# Exploring an antibody interface on ribonuclease VapC

The surface this antibody covers on bacterial ribonuclease VapC is a patch of neighbouring helices and loops, where hydrophobic side chains mix with polar and charged ones. The binder is an Fv, a pair of heavy and light variable domains. All structures here are computed, and the binding effects estimated from them have not been tested experimentally.

Target sequence: MTGSAARTHLLDGNVLVALVVPEHVHHLPARSWFRGAPSFATSPTVQGTLLRLLLRSGSGITQARQVLASVVAHARHEQWLDDLSYSDVELVHVIGHRQVTDAYLAQLARSRGGLVATFDGAFAQVAPDVAVLLPR

Starting design: VH: QITLKESGPTLVKPTQTLTLTCTFSGFSLDIDDVAISWIRQPPGKALEWLALIKDDLIKLNNPSLKSRLTVTKDTSKNQVVLTMTNMDPVDTATYYCARSYRRNYLDYWGQGTLVTVSS VL: DIQMTQSPSSLSTSVGDRVTITCRASQGISNYLAWYQQKPGKAPKLLIYEASSLQSGVASRFSGSGSGTDFTFTISSLQPEDVATYFCQQAKQKFLTFGQGTKLEIK

This is the structural model for those sequences.
């Protein structure tokens, strides 16, 4: 049933934060999208981004770890590995430093036949084959 | 009309597991930007927050109680369930469920249920 | 954890008097603070949120002020029905913590 038409979406860090922080400006659109989404994935890179953003917003580390645990335990969650070297990632079209992580996440999704959910239009332009720009 | 009500046993023996149910009406955890918190108050003492749940992604437990707490919801019944393992006489308290909104201000409370832990 | 220190622990005063209760947070919490009233045998009732905003249906004699770490709750003119215990609560972190409470009695 999980054929090519129902592809798993790797969440970028901002989408993940928007889903789990009710005060986030994109919380409602992220949750609306999530209700209709198939399986979703996170990798250690995205999980690390979540923890950093929660701490920056004033959460304690114990709270941030519980938030991550709830994400990882979710019934539709898939744990993906960061099993690609950057030496194997397509970087020829990367111009700015912010695009490096995006390119990695895009390559990770390609290697698994999945997609990447993002609120970042620039990310969607760099990787139009796998990046899905969520409504705002 | 927003209401919350706690139900469950009022007497529990040490080491047993406590299960409390919060039944609510007048709002939806799925639609409204709200959550349910559990709070307890030992006789004559301060309030202690135990847990919060909105859905499968947004749930938190008080770290001082570690893995003793589990909180789940049943949206079809407008219920939230708190489970607390390995009860001890120091856990004797009135247990409340309350609605959390915006930054976890607790704007509506149940009447509370006194749980006594005694041999 | 953010600890909330509340003072005084108890207070006895007369009808019509001005009542002041303070709450101090162990770290900055901006204005993310609430005040609750708990009458004997009853559940707490939210009076004030965001440090100074009065909850709907709450009498105007109740007020709150402060930001950062130091917060004040005031009853401008004590009424007999205000006999209760009052608690502060920080709402900066989702791991909620409460002050120890102030028991208010009438002489």
């Amino acid at each position: 049933m999980t054929g090519s038409a129902a592809r798993t979406h790797l969440l970028d860090g901002n989408v993940l934060v928007a889903l789990v922080v009710p005060e986030h400006v994109h919380h409602l659109p992220a949750r609306s999208w999530f209700r209709g989404a198939p399986s979703f994935a996170t990798s250690p890179t995205v999980q690390g981004t979540l923890l950093r953003l929660l701490l920056r917003s004033g959460s304690g580390i114990t709270q941030a770890r519980q938030v991550l645990a709830s994400v990882v335990a979710h019934a539709r969650h898939e744990q993906w590995l960061d099993d690609l070297s950057y030496s194997d990632v397509e970087l020829v079209h990367v111009i700015g430093h912010r695009q490096v992580t995006d390119a990695y996440l895009a390559q990770l999704a390609r290697s698994r036949g999945g997609l990447v959910a993002t609120f970042d239009g620039a990310f969607a332009q760099v990787a139009p084959d796998v990046a899905v720009l969520l409504p705002r | 009309q927003i209401t919350l009500k706690e139900s469950g046993p009022t007497l529990v023996k040490p080491t047993q597991t406590l299960t409390l149910t919060c039944t609510f009406s007048g709002f939806s955890l799925d639609i409204d930007d709200v959550a349910i918190s559990w709070i307890r108050q030992p006789p004559g003492k301060a309030l202690e927050w135990l847990a919060l749940i909105k859905d499968d992604l947004i749930k938190l437990n008080n770290p001082s109680l570690k893995s003793r707490l589990t909180v789940t919801k049943d949206t079809s019944k407008n219920q939230v369930v708190l489970t607390m393992t390995n009860m001890d006489p120091v856990d004797t308290a009135t247990y409340y469920c309350a609605r959390s909104y915006r930054r976890n201000y607790l704007d509506y409370w149940g009447q509370g249920t006194l749980v006594t832990v005694s041999s | 954890d953010i600890q909330m220190t509340q003072s005084p622990s108890s207070l006895s005063t007369s009808v019509g008097d001005r009542v002041t209760i303070t709450c101090r947070a162990s770290q900055g919490i901006s204005n993310y603070l609430a005040w609750y009233q708990q009458k004997p045998g009853k559940a707490p009732k939210l009076l004030i949120y965001e440090a100074s905003s009065l909850q709907s249906g709450v009498a105007s004699r109740f007020s709150g002020s402060g930001s950062g770490t130091d917060f004040t709750f005031t009853i401008s003119s004590l009424q007999p029905e205000d006999v209760a215990t009052y608690f502060c609560q920080q709402a900066k972190q989702k791991f909620l913590t409460f002050g120890q409470g102030t028991k208010l009695e009438i002489k």

The prefixes H: and L: mark the antibody's heavy and light chains, and residues without a prefix belong to VapC. Numbering is sequential along each chain, with no antibody scheme applied. Each mutant makes one substitution in the running best and is compared with it.

## CDR-L3 and the Q63 helix

The first mutant is L:F95->P. The original phenylalanine rests against T62, Q63 and Q66, along one side of a target helix. The way I read the prediction, this is a loss for binding, so the starting design remains the running best. The mutant cannot be placed reliably on VapC. Proline removes a broad ring and constrains the backbone, and either change could be responsible.

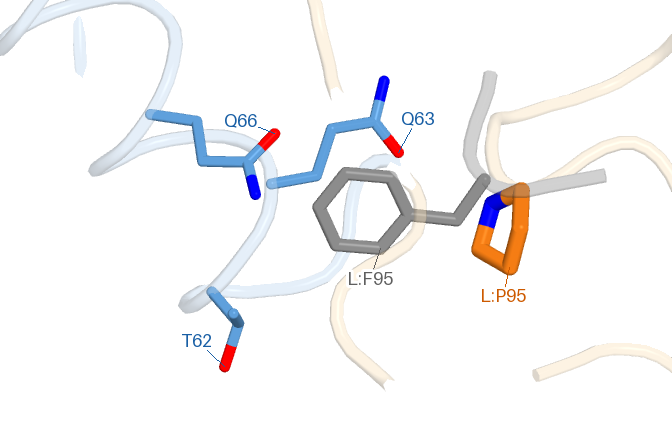
L:F95->P beside T62, Q63 and Q66, with the old side chain in gray, the new one in orange and target residues in blue. Throughout, dashed lines are the polar contacts of just the one model drawn; the description keeps to bonds found in a majority of the models.

## The heavy-chain loops

H:L57->I alters a CDR-H2 leucine that touches F34, V71 and H74. Here is the call: predicted binding is about flat, and leucine stays. Isoleucine meets L19 and F34. Elsewhere, H:R103 gains a salt bridge to E23, while H:D56 loses touch with H74. This hydrophobic patch seems to accept either branching pattern.

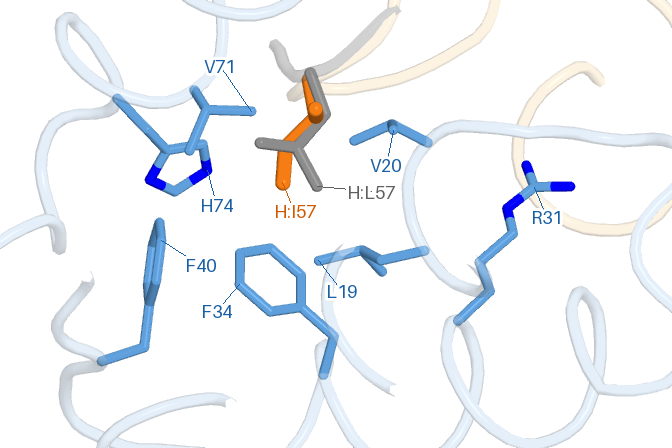
H:L57->I among target residues including L19, F34, V71 and H74.

In the same loop, H:K54->R replaces a lysine that has no consistent contact with the target. Introduce it and what you get is a predicted improvement in binding, making this mutant the running best. Arginine lies against P22, although the contact between H:D56 and H74 disappears. Its flat guanidinium group may cover the proline ring better than lysine's small tip can.

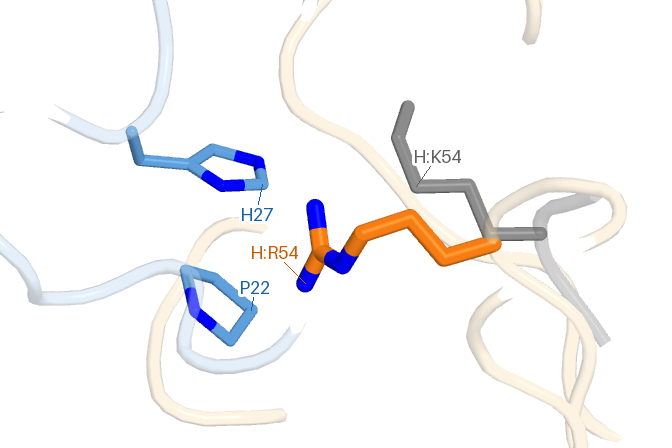
H:K54->R near P22 and H27.

H:I58->T changes a CDR-H2 isoleucine that touches V20 and P22 in the starting design. The predicted call is that it greatly reduces binding, so isoleucine is kept. No dependable bound arrangement emerges. Threonine branches like isoleucine but is smaller and carries a hydroxyl, probably a poor match for these nonpolar neighbours.

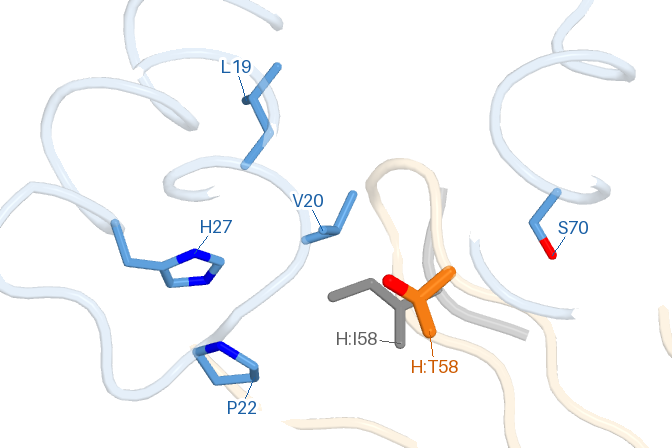
H:I58->T with L19, V20, P22, H27 and S70.

H:I58->W puts tryptophan in place of that same isoleucine beside V20 and P22. If this substitution is made, binding is expected to be poorer, and the running best is unchanged. The new contacts are uncertain, but the large, rigid ring may not fit. Together with threonine, it suggests that both size and hydrophobicity matter here.

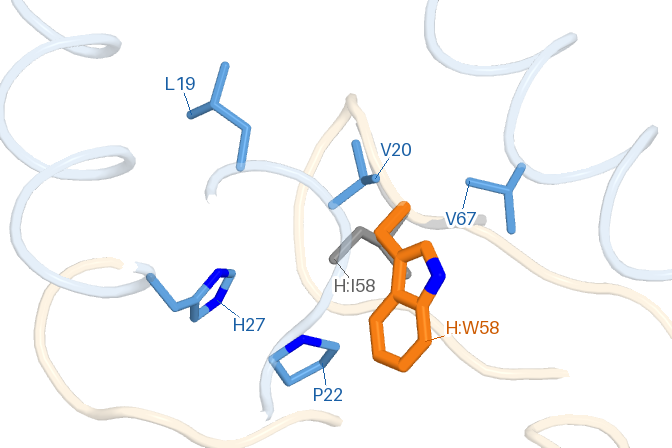
H:I58->W with L19, V20, P22, H27 and V67.

Further along CDR-H2, H:L60->Q replaces a leucine that leans on Q63 and Q66. As far as modelled binding goes, this is strongly detrimental, and leucine remains. The model settles on no trustworthy placement. Although its neighbours are polar, leucine may be covering the carbon portions of their side chains, a job less suited to an amide.

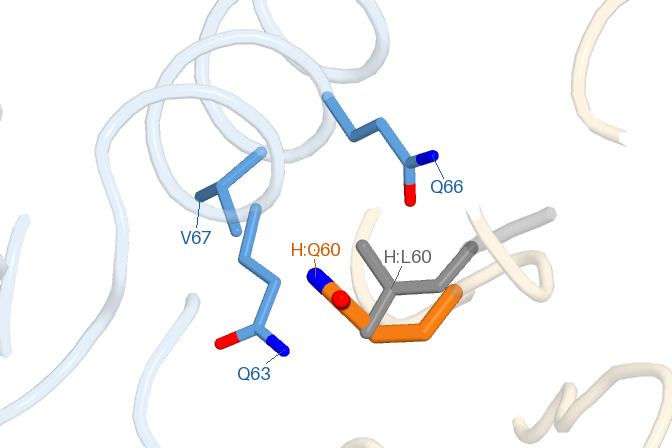
H:L60->Q beside Q63, Q66 and V67.

H:R54->Y exchanges the arginine lying on P22 for an aromatic residue. As I see it, this is essentially a non-event for predicted binding, so arginine carries forward. Tyrosine touches P22, H27 and R31 and forms a hydrogen bond with H27. A flat group against P22 may be what both residues offer, and the added contacts bring no clear advantage.

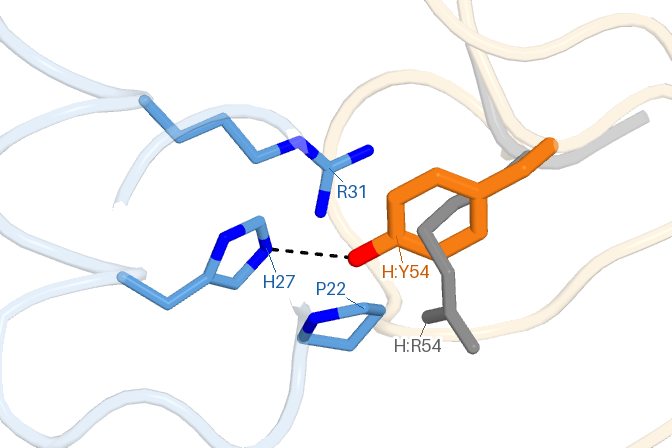
H:R54->Y near P22, H27 and R31.

Over in CDR-H1, H:I31->L changes an isoleucine that only grazes R31. The computed call is that binding stays roughly level, and isoleucine is retained. Leucine brushes R35 just as lightly. With so little of either side chain engaged, the difference in shape probably matters little.

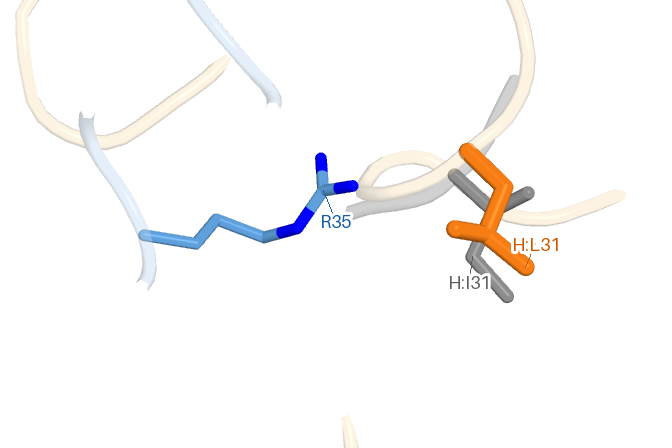
H:I31->L near R35.

Back in CDR-H2, H:L60->N puts asparagine where leucine meets Q63 and Q66. Make this swap and you get a steep decline in predicted binding, so it is set aside. The mutant's position on the target is unresolved. Asparagine is fairly close to leucine in shape, which points to polarity as the likely problem.

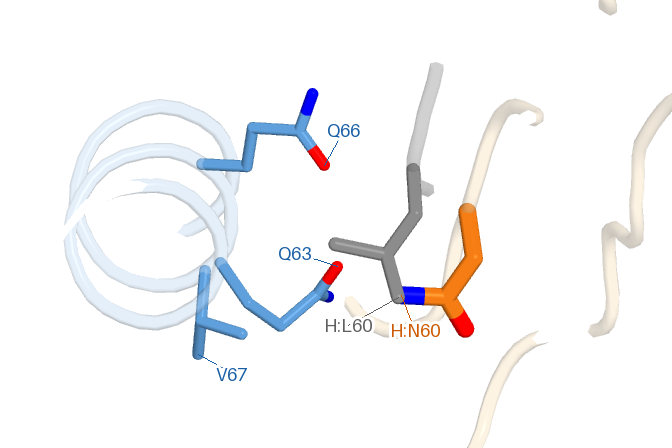
H:L60->N beside Q63, Q66 and V67.

H:L60->S trades the same leucine, against Q63 and Q66, for a small hydroxyl-bearing residue. The prediction is that it sharply reduces binding, and leucine again stays. There is no reliable complex to inspect. Polar side chains of different lengths all fare badly here, consistent with a need for hydrophobic bulk.

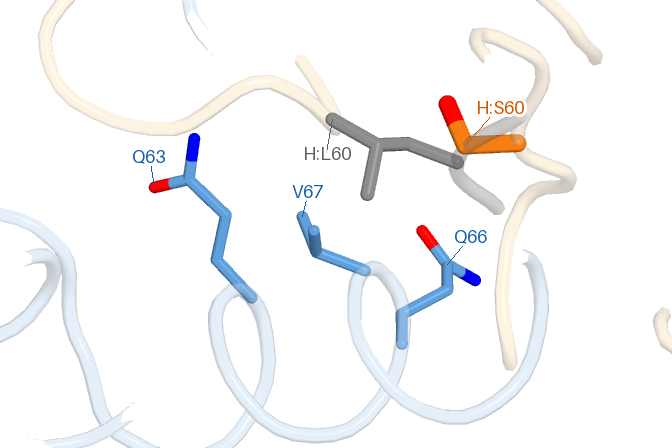
H:L60->S beside Q63, Q66 and V67.

H:L57->T returns to the leucine that, in the running best, sits among L19, F34, V71 and H74. With this substitution, binding is expected to be far poorer, and it is not adopted. Threonine's contacts cannot be assigned with confidence. Isoleucine has the same branch near the backbone and is tolerated, so the hydroxyl and smaller nonpolar surface are the likelier causes.

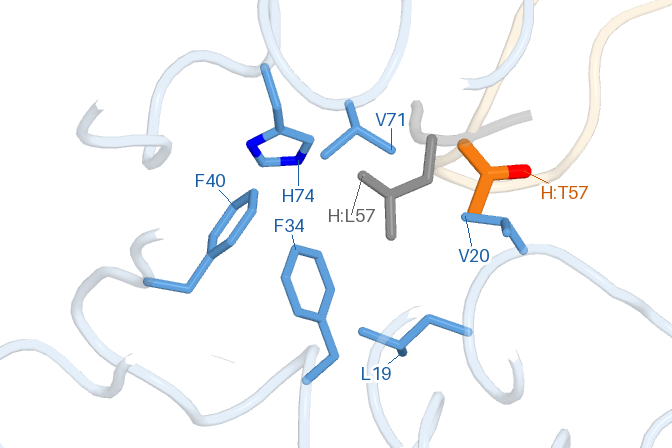
H:L57->T overlaid on the earlier design's pose, among target residues including L19, F34, V71 and H74.

## The light-chain side of the interface

L:K94->F replaces a CDR-L3 lysine that forms a salt bridge with E23. That lysine also touches Q63 and hydrogen-bonds to it through the backbone. For predicted binding, the substitution is highly beneficial, and this mutant becomes the running best.

Phenylalanine keeps the backbone bond, gives up the salt bridge and settles against L54 and V67. The heavy chain adjusts too: H:I31 gains a backbone hydrogen bond to R31, H:D33 hydrogen-bonds to H27 and H:L60 reaches V67, while H:I58 leaves P22. Burying a ring against hydrophobic residues plausibly outweighs the lost charge pair, though the other changes may contribute.

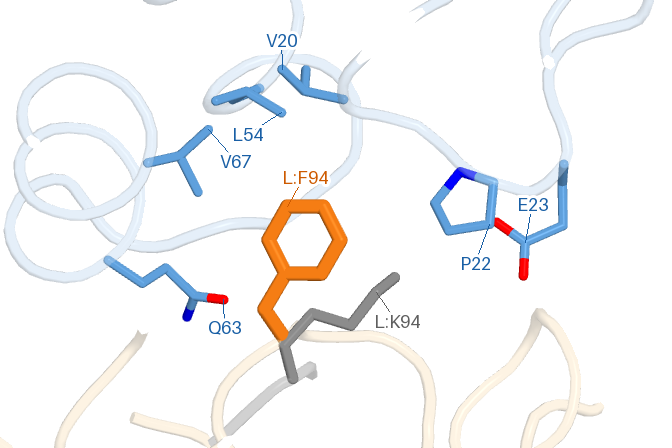
L:K94->F with target residues including E23, L54, Q63 and V67.

Next door, L:F95->T removes the ring lying along T62, Q63 and Q66, at a position whose backbone now hydrogen-bonds to Q63. I read the model as showing a large loss for binding, so phenylalanine stays. Threonine only skims Q63. H:L57 gains a backbone hydrogen bond to S70, but those from H:D30 and H:I31 to R31 vanish, as does the bond from H:R102 to the backbone of P22. Taken with the proline mutant, this suggests the ring helps seat the whole antibody.

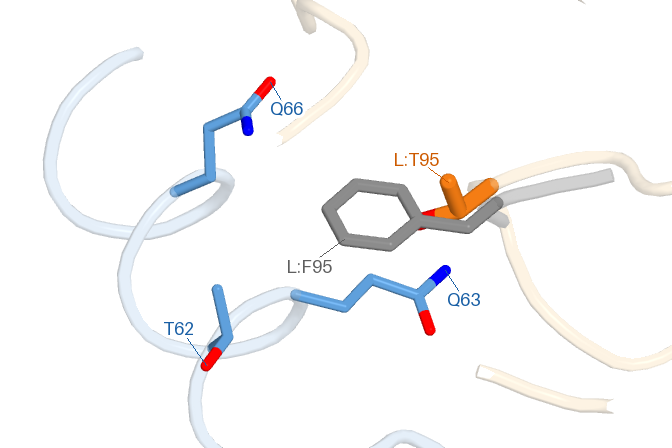
L:F95->T beside T62, Q63 and Q66.

## CDR-H2 and the F34 patch

H:L57->I comes up again, now with H:R54 and L:F94 present and the leucine touching F34, V71 and H74. Here is the call: modelled binding is about flat, and leucine is kept. Isoleucine contacts L19, F34 and V71, apparently exchanging one adequate hydrophobic fit for another.

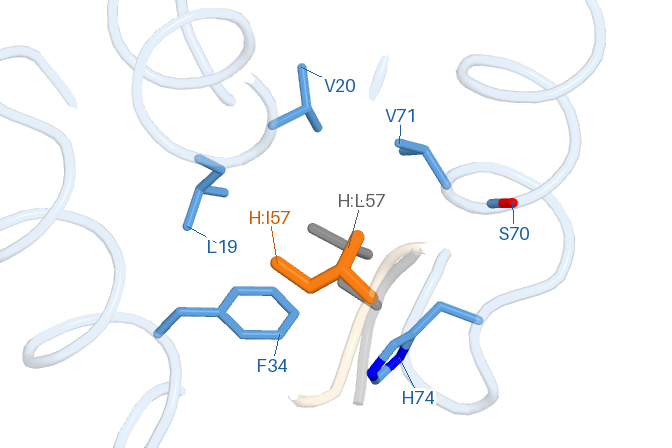
H:L57->I with L19, V20, F34, S70, V71 and H74.

## What this VapC surface wants

The best design overall carries H:K54->R and L:K94->F. It is predicted to bind far better than the start, with moderate confidence in the modelled interface.

Final design: VH: QITLKESGPTLVKPTQTLTLTCTFSGFSLDIDDVAISWIRQPPGKALEWLALIRDDLIKLNNPSLKSRLTVTKDTSKNQVVLTMTNMDPVDTATYYCARSYRRNYLDYWGQGTLVTVSS VL: DIQMTQSPSSLSTSVGDRVTITCRASQGISNYLAWYQQKPGKAPKLLIYEASSLQSGVASRFSGSGSGTDFTFTISSLQPEDVATYFCQQAKQFFLTFGQGTKLEIK

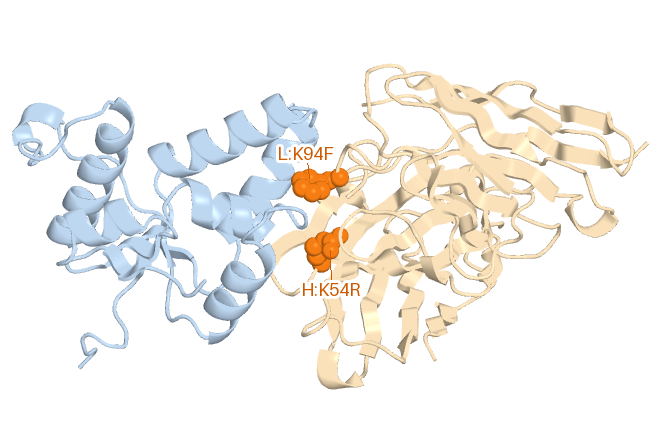
The final complex, with VapC in pale blue, the antibody in pale orange, and H:K54->R and L:K94->F as orange spheres.

The predictions favor medium-sized aliphatic side chains in CDR-H2: leucine or isoleucine at H:57 against F34 and V71, isoleucine at H:58 against V20, and leucine at H:60 against Q66 and V67. In CDR-L3 they favor phenylalanine at both L:94, reaching L54 and V67, and L:95, covering T62, Q63 and Q66. At H:54, arginine or tyrosine supplies a flat group beside P22.

Around these sit backbone hydrogen bonds and the salt bridges from H:D55 to R31 and H:R103 to E23, whose individual worth is untested. The models argue against polar replacements at H:57, H:58 and H:60, against tryptophan's bulk at H:58, and against removing the ring at L:95. Even beside this target's glutamines, they favor well-fitted hydrophobic side chains.